Client: The site on the PH domain of Drosophila ananassae insulin receptor substrate 1 mixes hydrophobic side chains with charges of both signs. How can a nanobody cover the former while satisfying the latter?

The target is: GMVLSGYHKKLKTMKKKFFVLYEETSINQARLEYYDTEKKFLQRAEPKRVIYLKDCFNINRRLDTKHRFVIVLSSREGGFGIVLESENDLRKWLDKLLLLQR

The starting nanobody is: EVQLVESGGGVVQPGGSLRLSCAASGFILSYNLMYWYRQAAGIERELIASILKSGSIYYVDSVKGRFTISRDNSENTMYLQMNSLRAEDTGLYYCARETGGPSKSSSSSSDSNDYWGQGTLVTVSS

Modelled complex:
Amino acid sequence: GMVLSGYHKKLKTMKKKFFVLYEETSINQARLEYYDTEKKFLQRAEPKRVIYLKDCFNINRRLDTKHRFVIVLSSREGGFGIVLESENDLRKWLDKLLLLQR
Amino acid sequence: EVQLVESGGGVVQPGGSLRLSCAASGFILSYNLMYWYRQAAGIERELIASILKSGSIYYVDSVKGRFTISRDNSENTMYLQMNSLRAEDTGLYYCARETGGPSKSSSSSSDSNDYWGQGTLVTVSS
């Protein structure tokens, strides 16, 4: 089921989105989704984007940006960056993303 | 084993009130995204309210201001207080636990992978 949720910004646009991280189950793949708002998630709207962790060949913190707390998920479709609010948030999300990618 | 049991339905006049209960077993209710749905005869189930672990709550516009979702963690039970009931509120009311799967149906449709109760019937008639 869901293991983390919260508001973070998309690196490319700096727009705030509500992110939800799901672990793999027998019927569902591990994935990162985002919605325009928490309300959209709670009303079971379609996510704006779904990123399956099995499709990512690299998930790492990036230090070569103007933002201090950035995670990039890299797939054959390109990179998707997230800007987090603190070191603690970055560590929490990065650790879980790496765990679920395995 | 995961189970959800709804209760508290009945027959009530327009303008009346009912309190529905959703007793959960096999999991901790407050740790999960939980839903209330209803189904009128001849139509598909509709989402009416959601509550997240954090306590964030959503209501569909047609019930907002009239219905209140709540939880009692010591009883592992979720409630739906329904006030100012209308004939249009008549239906079978279900609670459900979110399973975490992506839905391939419309955003307001139920997901067959959710855990569901058997429902409790609410009839609003004069």
């Amino acid at each position: 089921g869901m293991v983390l949720s919260g508001y973070h910004k998309k690196l490319k646009t700096m727009k705030k989105k509500f992110f939800v991280l799901y672990e793999e189950t027998s019927i569902n793949q591990a994935r990162l989704e985002y919605y325009d708002t928490e309300k959209k998630f709670l009303q079971r709207a379609e996510p704006k984007r779904v990123i399956y962790l099995k499709d990512c060949f690299n998930i790492n913190r990036r230090l070569d940006t103007k933002h201090r707390f950035v995670i990039v998920l890299s797939s054959r479709e390109g990179g998707f960056g997230i800007v987090l609010e603190s070191e603690n948030d970055l560590r929490k999300w990065l650790d879980k993303l790496l765990l679920l990618q395995r | 084993e995961v189970q959800l049991v709804e209760s508290g339905g009945g027959v009530v006049q327009p303008g009346g009130s009912l309190r529905l209960s959703c007793a959960a077993s096999g999991f901790i209710l407050s740790y999960n995204l939980m839903y209330w749905y209803r189904q009128a005869a001849g139509i598909e189930r509709e989402l009416i309210a959601s509550i997240l672990k954090s306590g964030s709550i959503y209501y569909v516009d047609s019930v907002k201001g009239r219905f209140t979702i709540s939880r009692d963690n010591s009883e592992n039970t979720m409630y739906l207080q329904m006030n100012s009931l209308r004939a249009e509120d008549t239906g079978l009311y279900y609670c459900a636990r979110e399973t975490g799967g992506p839905s391939k149906s419309s955003s307001s449709s139920s997901d067959s992978n959710d855990y569901w109760g058997q429902g409790t019937l609410v009839t609003v008639s004069s």

Consultant: We can compare candidates, each against the best design so far, the baseline. All structures and outcomes come from computer predictions, not measurements. Numbering is sequential along each chain, without an antibody scheme.

Client: Binder Lys53, in CDR2, has no steady target contact. How would you classify the effect of lysine 53 to asparagine on binding?

Consultant: Predicted binding increases, and Asn53 enters the baseline. It only grazes target Met2, so the contacts do not explain the gain.

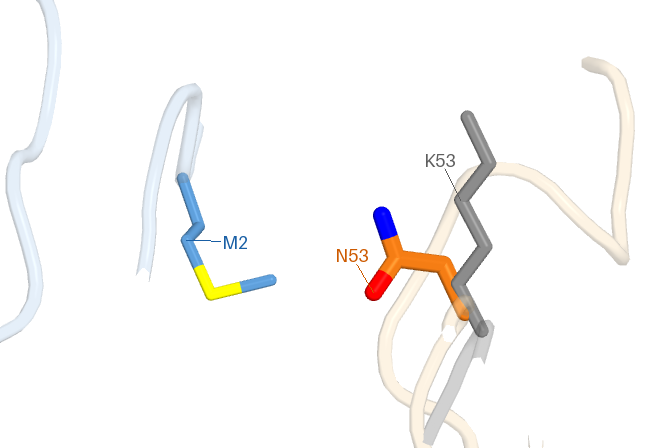
Lysine 53 to asparagine near target Met2, with the old side chain gray, the new one orange and target residues blue. Dashes in these pictures mark polar contacts in a single prediction; only those that persist from model to model count as bonds in the text.

Client: In CDR3, the backbone of Gly100 hydrogen-bonds to target Arg31. Is it true that glycine 100 to threonine would impair recognition?

Consultant: True, predicted recognition is severely impaired, so Gly100 stays. No reliable binding arrangement emerges. The loop may need glycine's small size or backbone freedom here.

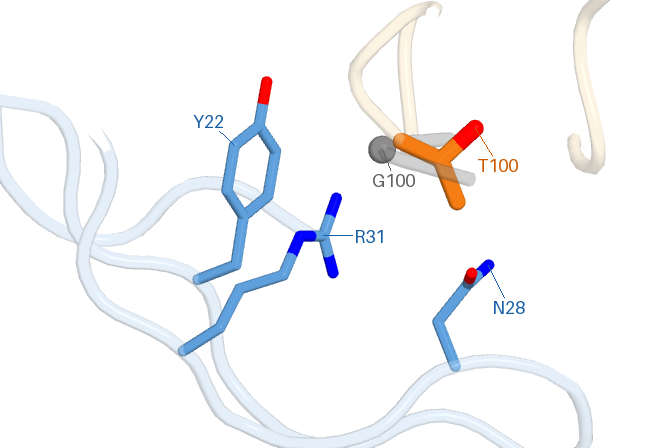
Glycine 100 to threonine, with target Tyr22, Asn28 and Arg31.

Client: Glu98 in CDR3 hydrogen-bonds to target Tyr22 and rests against it. What is expected of glutamate 98 to leucine?

Consultant: Probably diminished binding, so Glu98 remains. Leucine lies against target Arg44 and the binder shifts, losing contacts elsewhere with target Leu42 and Arg31 and a salt bridge to Arg44. The tyrosine bond, which leucine cannot make, may hold the binder in register.

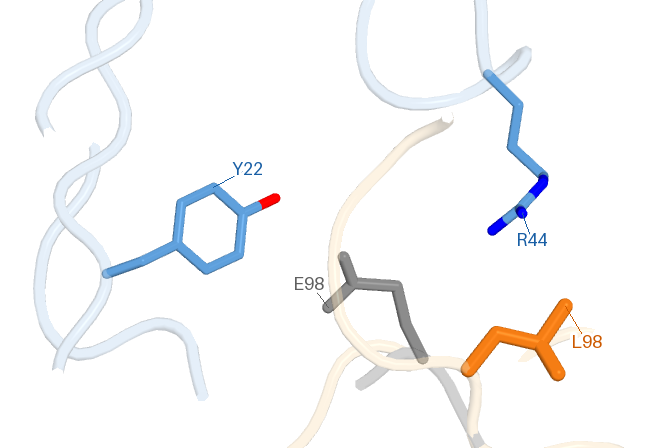
Glutamate 98 to leucine, with target Tyr22 and Arg44.

Client: Leu52 in CDR2 nestles against target Met2, Glu38 and Leu42. True or false: leucine 52 to phenylalanine makes a weaker binder.

Consultant: True, it is predicted to be weaker, and leucine is kept. The ring retains target Met2 and Leu42 and reaches Ser5 and Phe41, but leaves Glu38. Its shape may fit this patch less well.

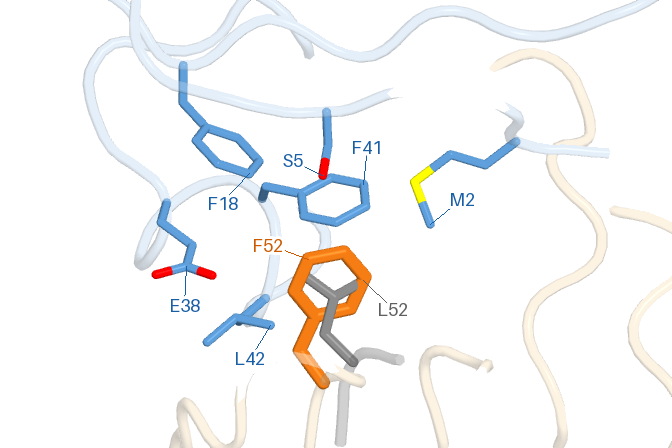
Leucine 52 to phenylalanine, with target Met2, Ser5, Phe18, Glu38, Phe41 and Leu42.

Client: Ser112 in CDR3 makes no lasting target contact. Does serine 112 to proline favour or disfavour binding?

Consultant: It favours predicted binding and joins the baseline. Proline has no steady partner either, so contacts offer no explanation. Its ring restricts the backbone and might steady the loop.

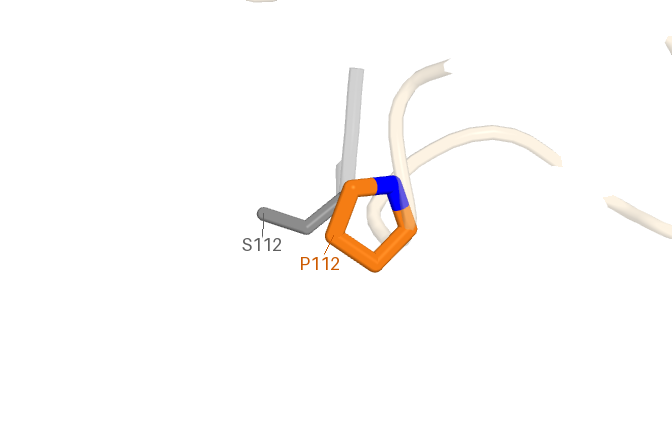
Serine 112 to proline, with no target residue close enough to draw.

Client: Gly101 in CDR3 just brushes target Asn28 and Arg31. Does glycine 101 to serine hurt binding?

Consultant: Yes, it greatly hurts predicted binding, and the baseline stands. The serine backbone hydrogen-bonds to target Arg31, while binder Leu52 leaves target Leu42. In this loop arrangement, a side chain may disturb packing further away.

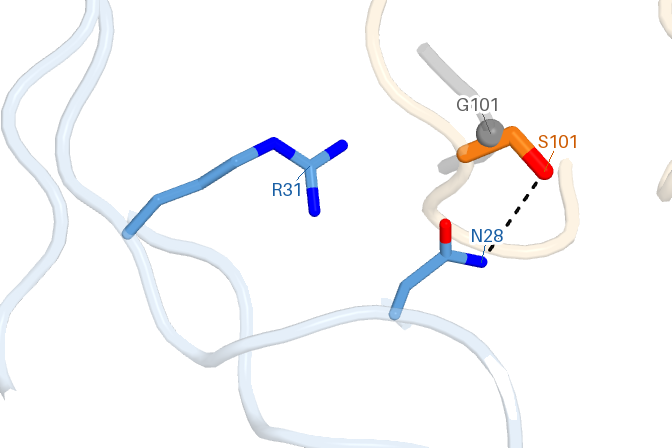
Glycine 101 to serine, with target Asn28 and Arg31.

Client: Tyr58 in CDR2 lies along the target helix at Lys39, Leu42 and Gln43. With tyrosine 58 to methionine, is binding increased, decreased or unchanged?

Consultant: About unchanged in the prediction, so Tyr58 stays. Methionine loses target Lys39 but still covers Leu42 and Gln43, suggesting that this packing does not require a ring.

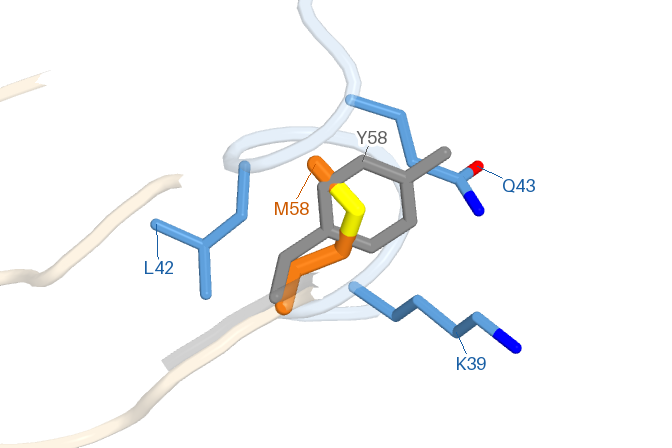
Tyrosine 58 to methionine, with target Lys39, Leu42 and Gln43.

Client: Asp114 in CDR3 forms a salt bridge with target Arg44. Is it true that aspartate 114 to valine would impair recognition?

Consultant: Not true; predicted recognition improves, and Val114 is carried forward. Valine presses against target Arg44, which also gains backbone hydrogen bonds from binder Gly100 and Gly101 and contact with Pro102. Binder Tyr37, Gly100 and Asn113 release target Arg44, Arg31 and Ile27, respectively. CDR3 seems to regroup around the arginine, which may outweigh the lost bridge.

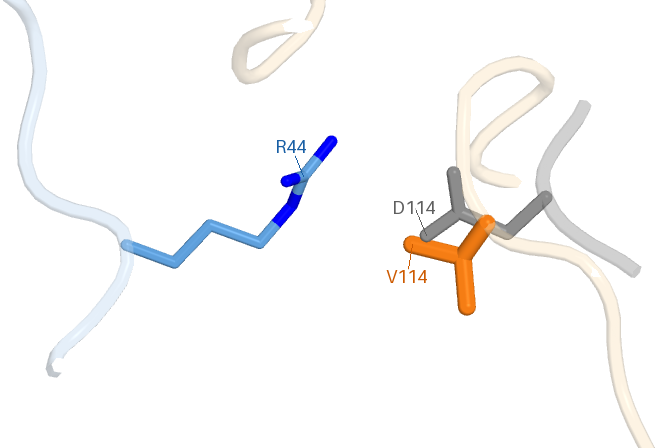
Aspartate 114 to valine, with target Arg44.

Client: Asn113 in CDR3 now hydrogen-bonds to target Asn28. What outcome is expected for asparagine 113 to serine?

Consultant: Probably diminished binding, so Asn113 is retained. Serine bonds to target Arg44, as does binder Tyr37, but binder Gly100 and Gly101 let that arginine go. Gly100 turns to target Asn28 and Arg31, and binder Leu52 leaves target Glu38. Asparagine's longer reach may support the baseline loop arrangement.

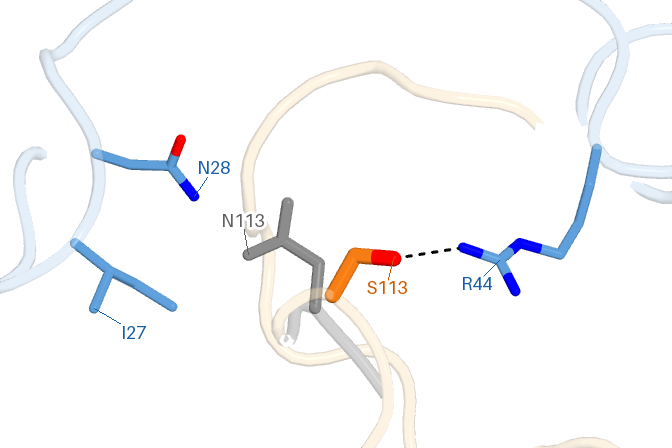
Asparagine 113 to serine, with target Ile27, Asn28 and Arg44.

Client: The backbone of binder Gly101 hydrogen-bonds to target Arg44 in this baseline. True or false: glycine 101 to glutamine weakens the binder.

Consultant: True, it is modelled as far weaker and is set aside. The backbone bond moves to target Arg31, and glutamine leans on target Phe41. A long side chain may pull this stretch away from Arg44.

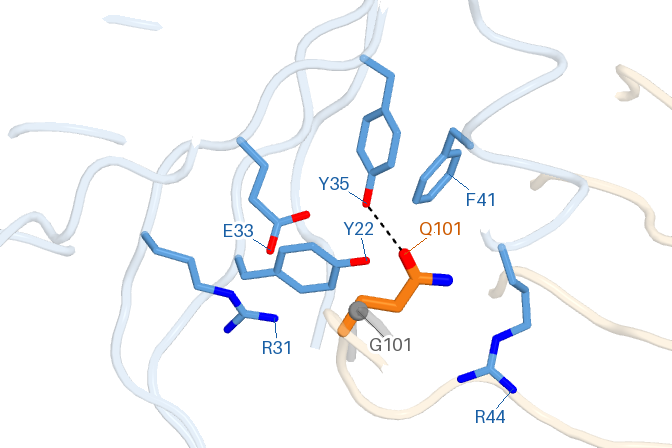
Glycine 101 to glutamine, with target residues including Arg31, Phe41 and Arg44.

Client: Asp111 in CDR3 now has a salt bridge to target Arg44. Does aspartate 111 to asparagine favour or disfavour binding?

Consultant: It strongly disfavours predicted binding, so Asp111 stays. Asparagine hardly reaches the arginine, which gains contacts with binder Tyr37 and Leu47 but loses its bonds to Gly100 and Gly101. Since the two side chains are similar in size, the charge is probably what matters.

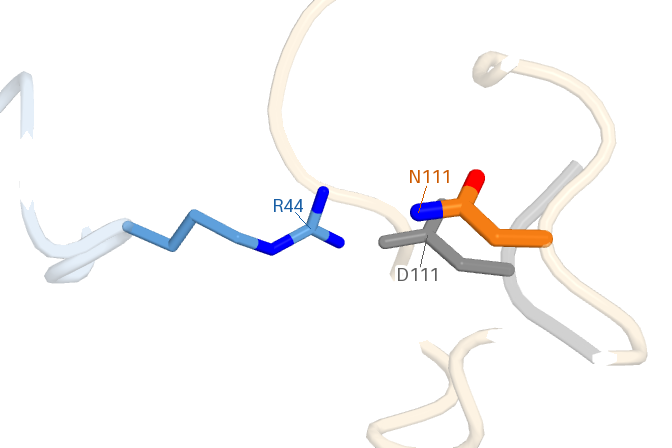
Aspartate 111 to asparagine, with target Arg44.

Client: Binder Gly101 still bonds through its backbone to target Arg44. Does glycine 101 to serine hurt binding on this baseline?

Consultant: No, it is predicted to help, and Ser101 is adopted. It hydrogen-bonds to target Glu33 and touches Pro47, while binder Pro102 gains target Ala45. The baseline differs from that of the earlier serine candidate only by Val114, which apparently positions the loop so that a small hydroxyl finds a partner.

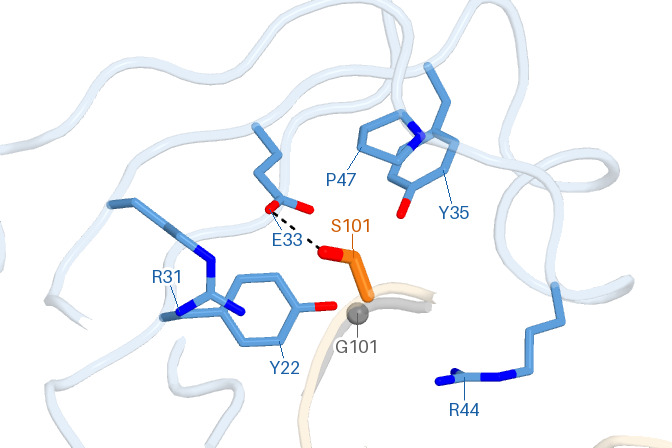
Glycine 101 to serine, with target residues including Glu33, Arg44 and Pro47.

Client: Binder Asp111 keeps its salt bridge with target Arg44. How would you classify the effect of aspartate 111 to lysine?

Consultant: Computed binding is sharply decreased, and aspartate remains. Lysine finds no stable partner, and binder Ser101 and Pro102 lose target Pro47 and Ala45, respectively. As with asparagine, the missing negative charge is the likely cause, perhaps compounded by repulsion.

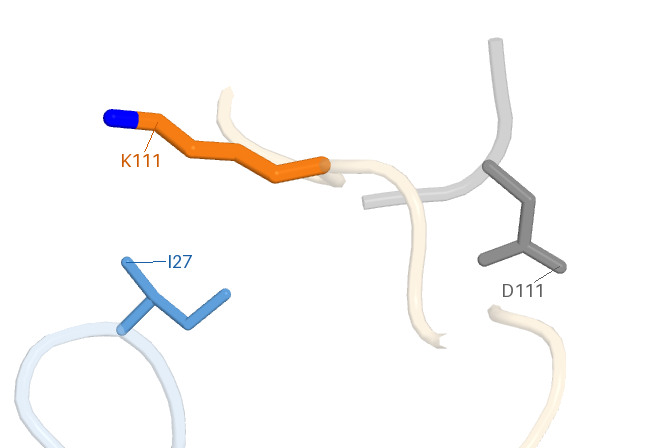
Aspartate 111 to lysine, with the old binder laid onto the new pose and target Ile27 drawn.

Client: Binder Ser101 bonds to target Glu33 and sits against Pro47. Is it true that serine 101 to lysine would impair recognition?

Consultant: True, predicted recognition suffers greatly, so serine stays. Lysine only skims target Asn28, Arg31, Glu33, Val50 and Tyr52, and binder Pro102 loses target Ala45 and Glu46. Like glutamine, it is probably too long, even with an opposite charge nearby.

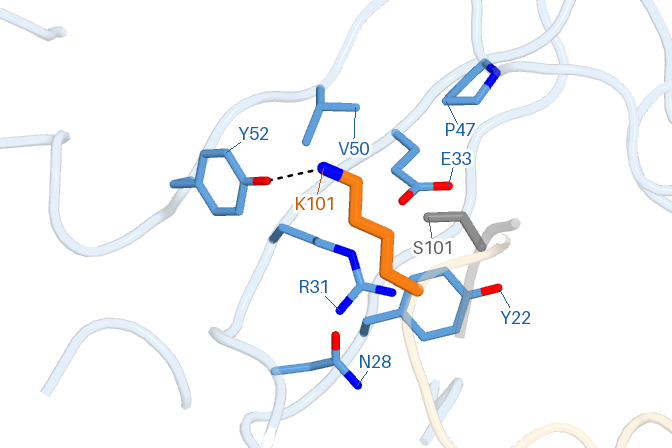
Serine 101 to lysine, with target residues including Asn28, Arg31, Glu33, Pro47, Val50 and Tyr52.

Client: Ser54 in CDR2 lightly touches target Glu38. What is expected of serine 54 to aspartate?

Consultant: Probably much diminished binding, so the replacement is dropped. Aspartate puts a negative charge near target Glu38. Binder Leu52 loses target Glu38 and Phe41, and binder Ser101 loses target Pro47, suggesting that repulsion unsettles both loops.

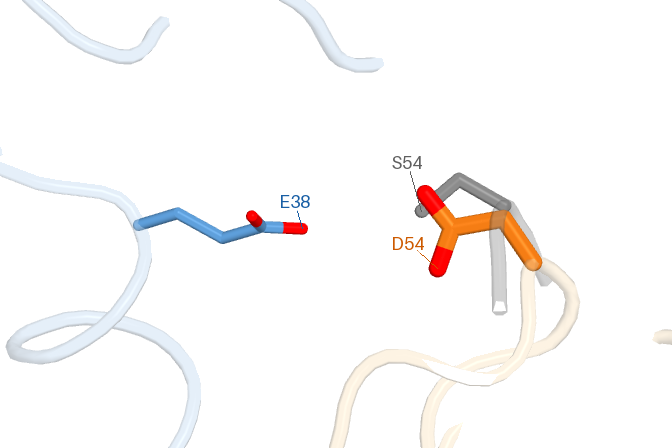
Serine 54 to aspartate, with target Glu38.

Client: Binder Glu98 still touches and hydrogen-bonds to target Tyr22. True or false: glutamate 98 to tryptophan makes a weaker binder.

Consultant: True, it is predicted to be far weaker, and glutamate is kept. The binder cannot be placed with confidence. Like leucine, tryptophan removes the carboxylate that accepts the tyrosine's hydrogen bond, and its bulk may add to the cost.

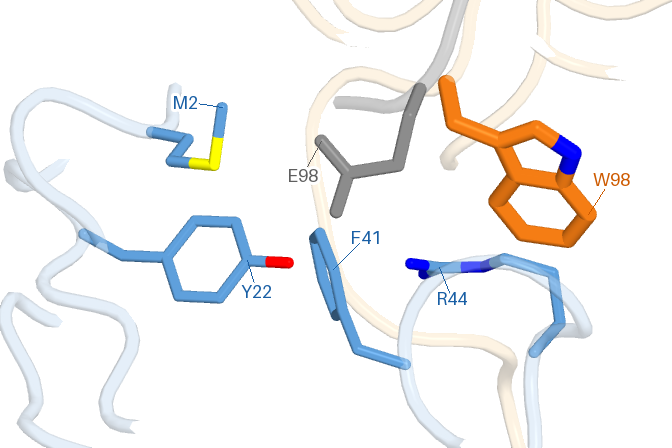
Glutamate 98 to tryptophan, with target Met2, Tyr22, Phe41 and Arg44.

Client: Which candidate ranks best overall?

Consultant: The one combining lysine 53 to asparagine, glycine 101 to serine, serine 112 to proline and aspartate 114 to valine. It ranks far above the start, with a confidently predicted interface.

Its sequence is: EVQLVESGGGVVQPGGSLRLSCAASGFILSYNLMYWYRQAAGIERELIASILNSGSIYYVDSVKGRFTISRDNSENTMYLQMNSLRAEDTGLYYCARETGSPSKSSSSSSDPNVYWGQGTLVTVSS

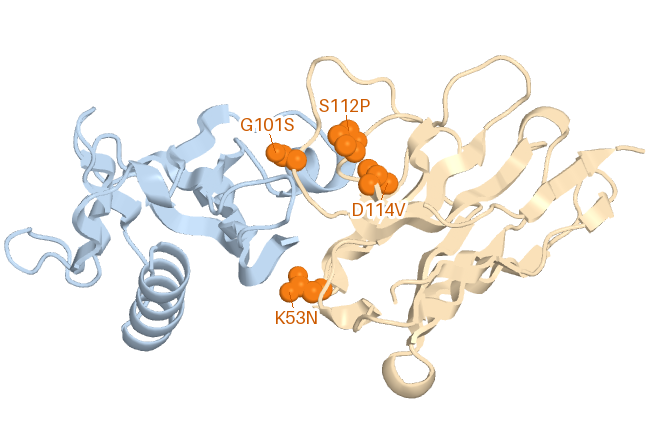
The whole final complex, with the target pale blue, the binder pale orange and side chains that differ from the start as orange spheres.

Client: What does this target want from a binder?

Consultant: The predictions favour surrounding target Arg44 with a negative charge at binder position 111, backbone hydrogen bonds from Gly100 and Asn113, a hydrogen bond from Tyr35, and packing from Pro102 and Val114. They also favour polar partners for target Tyr22, Asn28 and Glu33, supplied by binder Glu98, Asn113 and Ser101, although that serine helps only with Val114 present.

Along the target helix, binder Leu33, Ser50, Leu52 and Tyr58 cover the patch around target Phe41 and Leu42, while binder Ser56 bonds to target Glu38. In the binder, leucine beats phenylalanine at 52, methionine serves about as well as tyrosine at 58, and Asn53 and Pro112 help with little or no contact.

The predictions argue against threonine at binder position 100, long side chains at 101, hydrophobic replacements at 98, shortening 113 to serine, removing or reversing the charge at 111, and an acid at 54 beside target Glu38.